The starting design was a 94-residue minibinder against an archaeal PRC-barrel domain-containing protein.

Target sequence: MKTKNMIGLKVITLDAQNLGEIDGVHADINTWKITDLDVKLNREAIKEMGLKKPKLGALIVCIPITYVKRFGDVITLNHTQEDIKNLKESTTTQNNKTSSDS

Starting design: GPEDEARGLKPGEVRVQQSKEKGGLLIYVGLNVKGKLRIESMLLTKAQLAEVDREAEKRVAPVKANLARMNAILAFIPKQPDFRKRLDAILALQ

Predicted starting complex, target first:
Amino acid sequence: MKTKNMIGLKVITLDAQNLGEIDGVHADINTWKITDLDVKLNREAIKEMGLKKPKLGALIVCIPITYVKRFGDVITLNHTQEDIKNLKESTTTQNNKTSSDS
Amino acid sequence: GPEDEARGLKPGEVRVQQSKEKGGLLIYVGLNVKGKLRIESMLLTKAQLAEVDREAEKRVAPVKANLARMNAILAFIPKQPDFRKRLDAILALQ
């Protein structure tokens, strides 16, 4: 019997780079619709993006669901690995500036 | 780890993660109570997932099965009586 689990599926970028695998799913509490996917980056993706592997645990990138081209046996994206790198850098900068208001 | 994932949870956010030890899925919900984050959680068991899968077979085309299953899971969670009651009680504080 085939599993229909999204968590654990490979994520492939538009430029055919293996980004890693789905680690979790985010949804909105008001609509209960999916908003974002957590992708656990593999070693090659971390290196290509110029990121440092954390001491413990995994490096996760959170991507909007709108970046997904196809939900098949693997998850394919409408965006390149470079797009994902830019997303992570932009999100980190913005979050650091806004956290003081909460 | 899963605790680090829950640490970054924001108000108005639902997070779904794999439960490695018990099977099933760990569900976290972030709620805003007077400007303070409150986190509620539940384990969606294998038995509840089987119920979800039975309902999904009735209503969803086979194409994009992983997406359809996750949407069915997300629709199922807010209908669980004990969890719904906890969420409603917290929301009533605001």

All structures and changes in binding were computed, and none was checked by experiment.

The binder's first strand paired with the target, Gly12, Val14 and Val16 making backbone hydrogen bonds to target Ile29, Ala27 and Val25, respectively. Its second strand rested against target Ile29. Its third helix ran from target Lys4, Met6 and Phe71, across Val25 and Ile34, to Trp32. Each mutant was compared with the parent sequence, meaning the best design up to that point.

## Mutant 1: Gly12Tyr/Asn71Phe

Gly12Tyr/Asn71Phe was predicted to be deleterious. Binder Gly12 had bonded to the backbone of target Ile29, while Asn71 in the third helix only grazed target Ile34. The mutant could not be placed reliably, and either new ring may have been responsible.

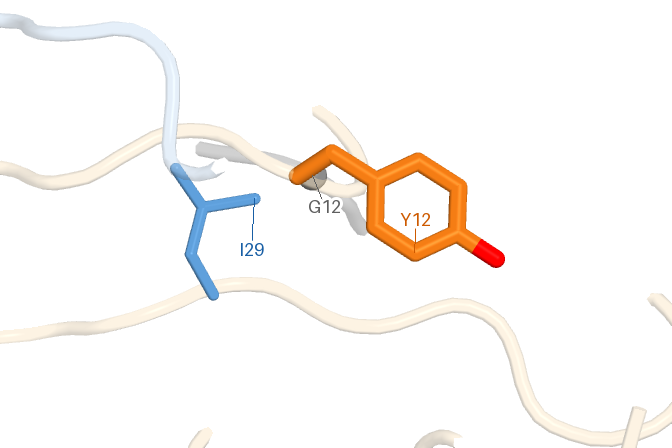
Gly12Tyr beside target Ile29, with the old residue gray, the new one orange and the target's residues blue. The close-ups each come from a single predicted structure, whose polar contacts are dashed; the text follows the consensus of the predictions, so the two can differ.

## Mutant 2: Glu5Tyr

Glu5Tyr was predicted to be neutral and was not kept. Neither side chain at this first-helix position made lasting contact with the target.

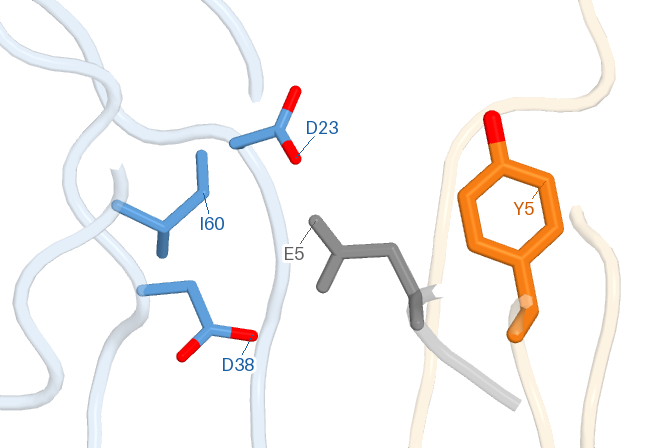
Glu5Tyr with target Asp23, Asp38 and Ile60.

## Mutant 3: Val14Phe/Arg69Trp

Val14Phe/Arg69Trp underperformed in silico. Binder Val14 had nestled among target Ala27, Ile29 and Trp32, while Arg69 in the third helix touched target Lys4 and hydrogen-bonded to Asn5. No dependable pose emerged, and this mutant alone could not separate the swaps.

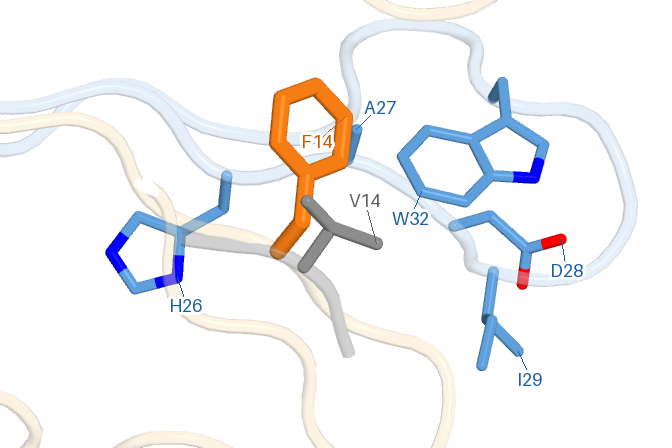
Val14Phe laid onto the parent's pose, with target His26, Ala27, Asp28, Ile29 and Trp32.

## Mutant 4: Met70Ile

With Met70Ile, the modelled interaction got weaker. Methionine had reached from the third helix to target Met6, Val25 and Ile34. The new pose was uncertain, but a shorter, branched side chain may fit that hydrophobic patch poorly.

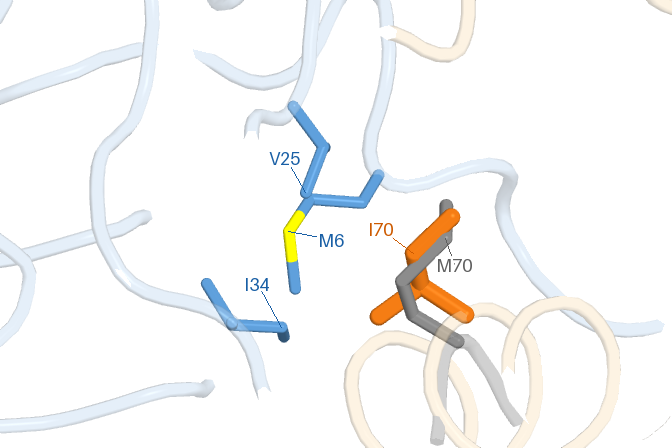
Met70Ile with target Met6, Val25 and Ile34.

## Mutant 5: Leu31Tyr

Leu31Tyr was predicted to be harmless, and the parent sequence stood. Both residues leaned from the second strand onto target Ile29, so the ring apparently just replaced an existing contact.

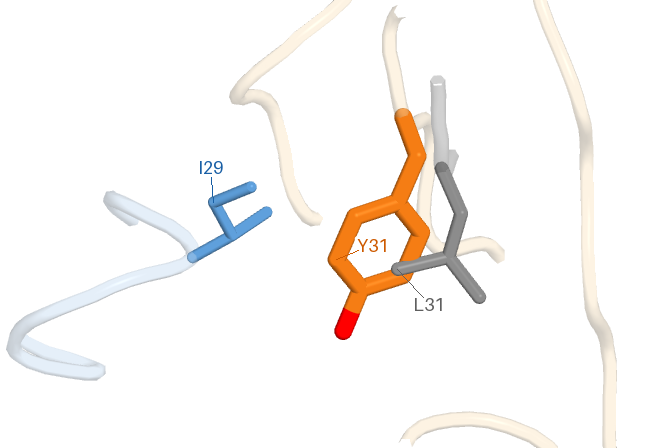
Leu31Tyr beside target Ile29.

## Mutant 6: Gly12Ile

Gly12Ile roughly matched the parent sequence in silico and was not adopted. The pose shifted: Ile12 took over Val14's backbone bond to target Ala27 and contacted Ala27, Ile29 and Trp32, while binder Val14 moved to target Val25. The strand seemingly slid by two residues, refilling the same hydrophobic site.

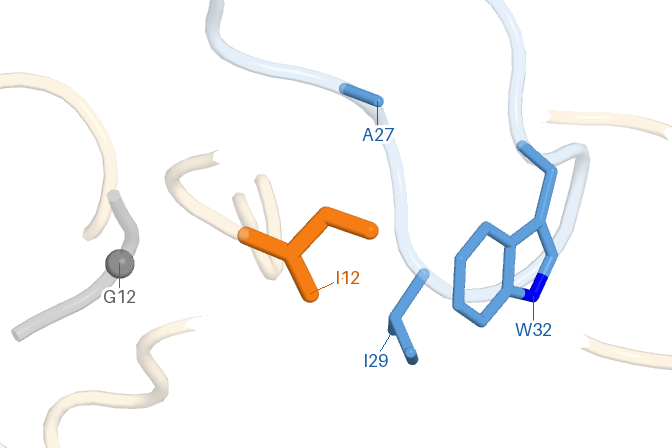
Gly12Ile with target Ala27, Ile29 and Trp32, the old binder laid onto the new pose.

## Mutant 7: Val16Asp

Val16Asp was predicted to be harmful. Binder Val16 had paired with the backbone of target Val25, whereas the mutant had no trustworthy placement. Aspartate is a poor strand former and may have unsettled that pairing.

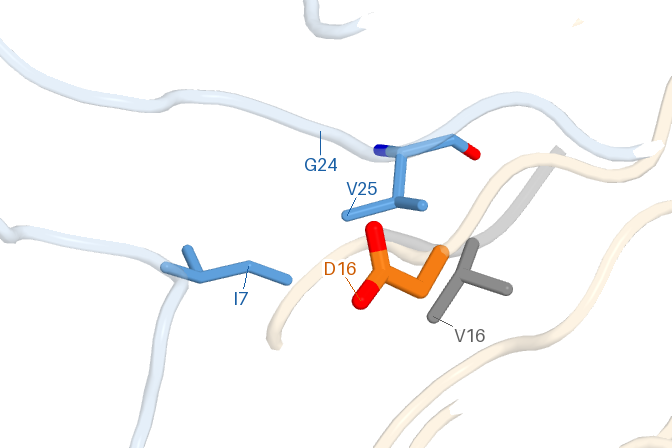
Val16Asp laid onto the parent's pose, with target Ile7, Gly24 and Val25.

## Mutant 8: Leu31Phe

Leu31Phe left the modelled interaction about the same and was set aside. Like leucine and tyrosine, phenylalanine lay against target Ile29, suggesting that several large side chains serve equally here.

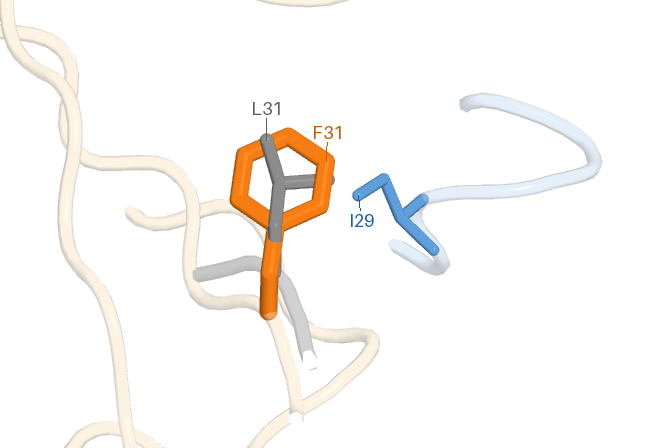
Leu31Phe beside target Ile29.

## Mutant 9: Val14Ile

The prediction for Val14Ile was neutral, so valine stayed. Isoleucine preserved valine's contacts and added target Asp28, but binder Leu74 lost touch with target Trp32. Gain and loss may have cancelled.

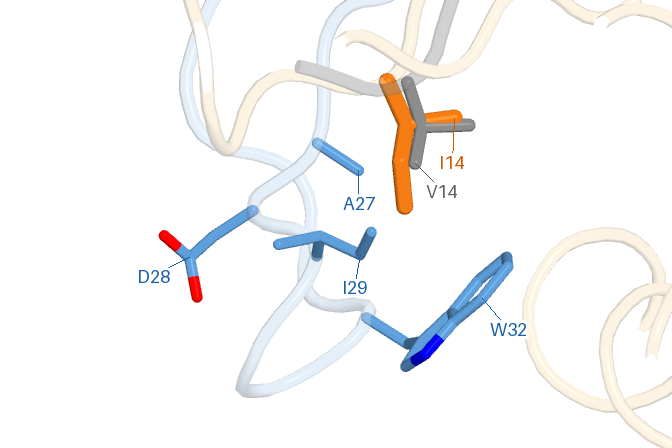
Val14Ile with target Ala27, Asp28, Ile29 and Trp32.

## Mutant 10: Lys64Asp/Met70Asn

Lys64Asp/Met70Asn weakened the modelled interaction and left the pose unresolved. Binder Lys64, in a loop, had only brushed target Phe71. Putting polar asparagine in place of Met70 against target Met6, Val25 and Ile34 seemed the likelier cause, though it was not isolated.

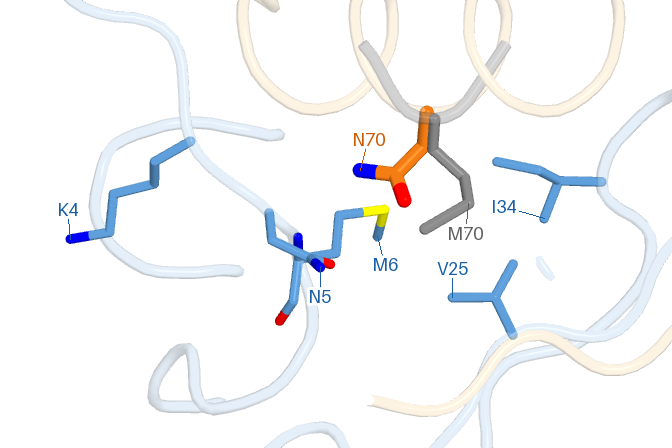
Met70Asn with target Lys4, Asn5, Met6, Val25 and Ile34.

## Mutant 11: Val14Phe

On its own, Val14Phe was predicted to be deleterious, so it could have sufficed to set back mutant 3. Again there was no reliable pose. The site formed by target Ala27, Ile29 and Trp32 had accepted isoleucine but probably lacked room for a ring.

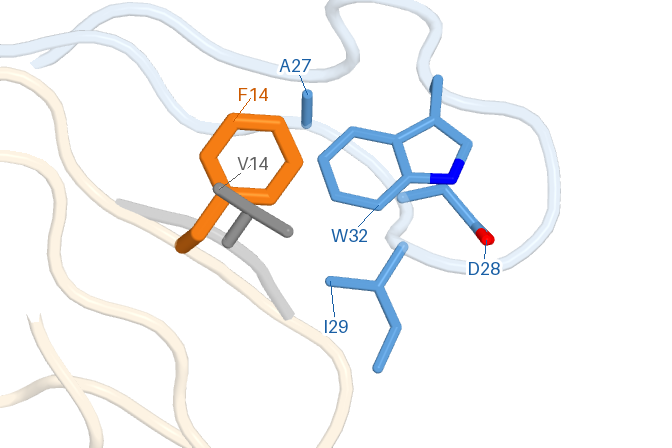
Val14Phe with target Ala27, Asp28, Ile29 and Trp32.

## Mutant 12: Lys10Asn/Val14Trp

Lys10Asn/Val14Trp underperformed in silico, with no convincing placement. Binder Lys10, in a loop, had made no persistent target contact. Crowding by tryptophan at position 14 would fit the phenylalanine result, although an effect of the loop swap could not be excluded.

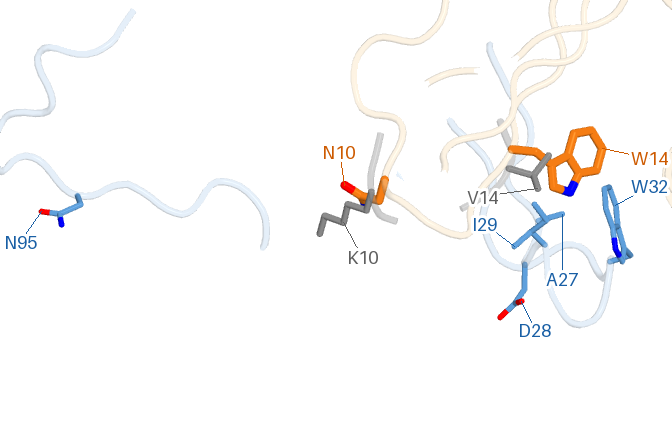
Lys10Asn/Val14Trp with target Ala27, Asp28, Ile29, Trp32 and Asn95.

## Mutant 13: Ala65Leu/Leu67Glu

Ala65Leu/Leu67Glu was predicted to be neutral and was not retained. Loop position 65 lost target Lys4, and helix position 67 lost target Met6 while keeping Phe71. Binder Asn66 also left target Phe71, and Arg69 lost its hydrogen bond to target Asn5, which binder Met70 now touched. The contacts did not explain why these losses were tolerated.

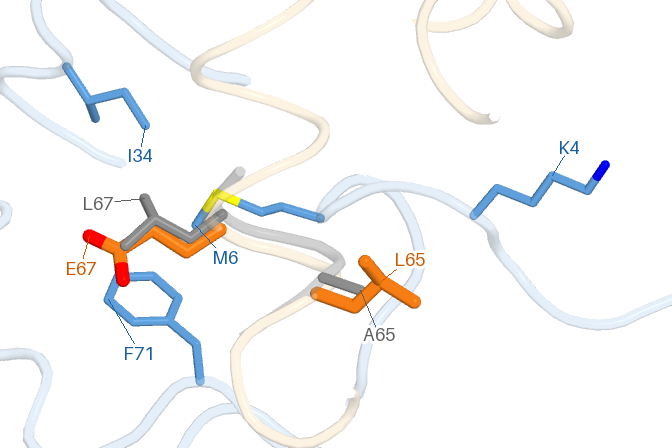
Ala65Leu/Leu67Glu with target Lys4, Met6, Ile34 and Phe71.

## Mutant 14: Glu13Gln/Asn66Pro

With Glu13Gln/Asn66Pro, the modelled interaction got much stronger, and this became the parent sequence. In the first strand, Gln13 gave up glutamate's hydrogen bond to target His26 and only skimmed His26 and Ala27. Pro66 kept target Lys4, Met6 and Leu9 but lost Phe71 and the hydrogen bond to the Gly72 backbone. Binder Leu74 lost target Trp32.

These losses did not account for the gain. Proline often suits the start of a helix and may have steadied the third helix here, but neither swap was tested alone.

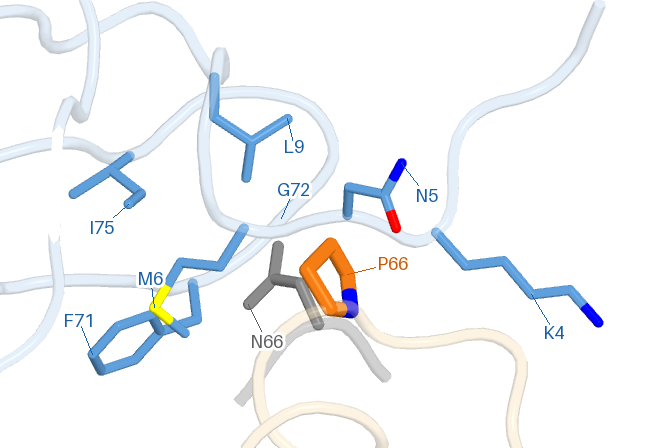
Asn66Pro with target Lys4, Met6, Leu9, Phe71 and Gly72.

## Mutant 15: Ile77Ala

Ile77Ala was predicted to be harmful and was dropped. Isoleucine in the third helix had pressed against target Trp32, which alanine scarcely reached. Binder Ile27, Val29 and Leu74 gained contact with that ring, apparently without making up the loss.

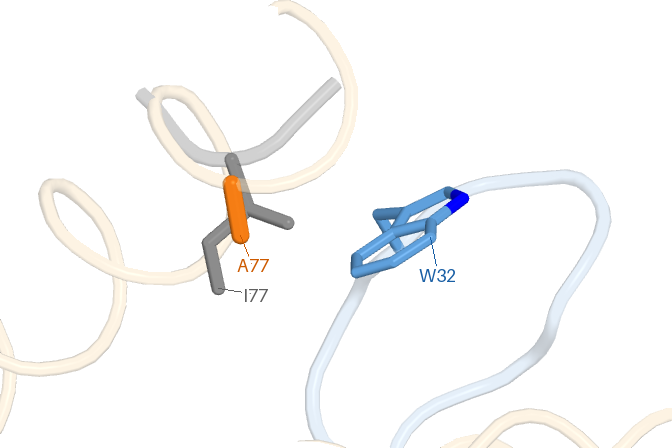
Ile77Ala beside target Trp32.

## Mutant 16: Ala65Gly

Ala65Gly outperformed the parent sequence in silico and was carried forward. Ala65 by then had no stable target contact, and glycine only grazed target Lys4, so contacts explained little. Glycine's flexibility may have eased the turn into binder Pro66.

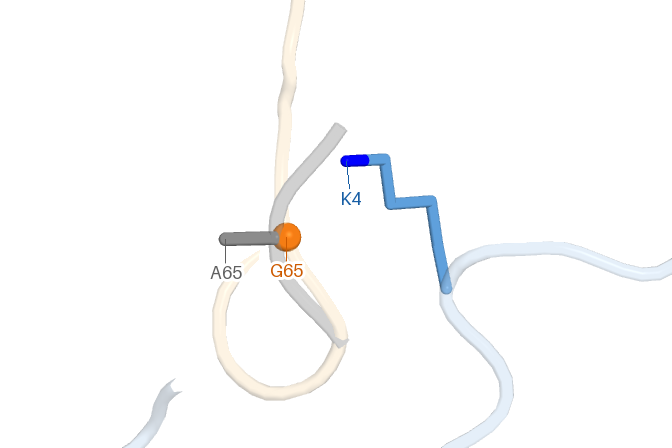
Ala65Gly beside target Lys4.

## Mutant 17: Ile77Ala

Repeated with Gly65 in place, Ile77Ala was predicted to be neutral and was not kept. Alanine again hardly met target Trp32, while binder Ile27 and Val29 gained contact with it. Nothing in these contacts showed why the outcome differed from mutant 15.

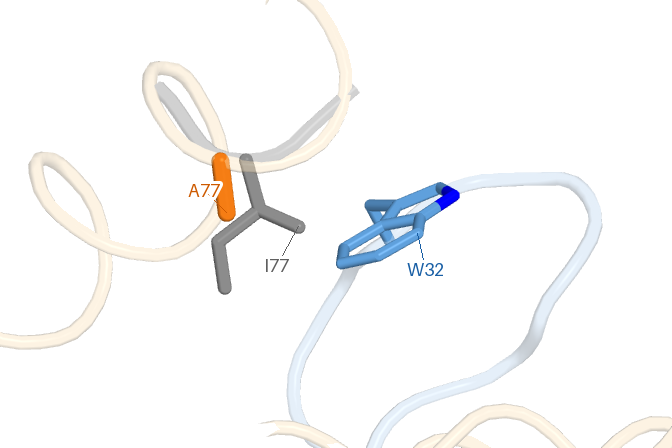
Ile77Ala with target Trp32.

## Mutant 18: Gln13Ile/Leu74Val

Gln13Ile/Leu74Val made little difference in silico, leaving the parent sequence unchanged. Binder Ile13 settled against target His26, and Val16 against target Val25. The shorter Val74 kept target Trp32 and Ile34 but lost Ala27, possibly offsetting those gains.

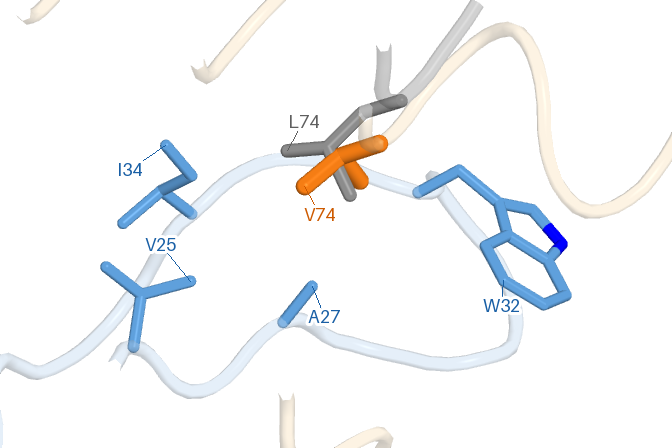
Leu74Val with target Val25, Ala27, Trp32 and Ile34.

## The best design and what the target wants

Mutant 16, carrying Glu13Gln/Ala65Gly/Asn66Pro, was the best design overall. It far outperformed the start in silico and had a confidently modelled interface.

Final sequence: GPEDEARGLKPGQVRVQQSKEKGGLLIYVGLNVKGKLRIESMLLTKAQLAEVDREAEKRVAPVKGPLARMNAILAFIPKQPDFRKRLDAILALQ

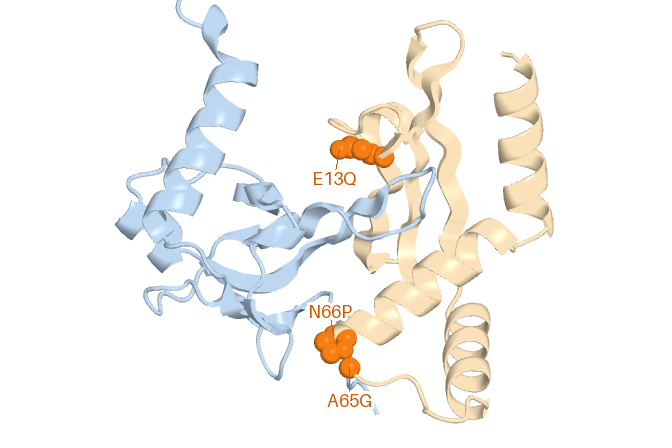
The final complex, with the target pale blue, the binder pale orange and side chains that differ from the start as orange spheres.

The predictions favor a binder strand paired through positions 12, 14 and 16 with target Ile29, Ala27 and Val25. They favor valine or isoleucine at 14 and disfavor aromatic rings there, as well as aspartate at 16. Binder Arg15 covers target His26, while Val29 and position 31 cover target Ile29, with leucine, phenylalanine and tyrosine about equal at 31.

Along the third helix, they favor Met70 against target Met6, Val25 and Ile34, over isoleucine and probably asparagine. Hydrophobic Leu74, Ile77 and Pro78 cover target Trp32, and trimming Ile77 was neutral at best. Binder Leu67 and Arg69 meet the target near its N-terminus, though some of their contacts appeared dispensable. Finally, the predictions favor Gly65 and Pro66 at the helix entrance, together with Gln13. Those gains came with almost no new contact, suggesting that backbone shape deserves as much attention as side-chain packing.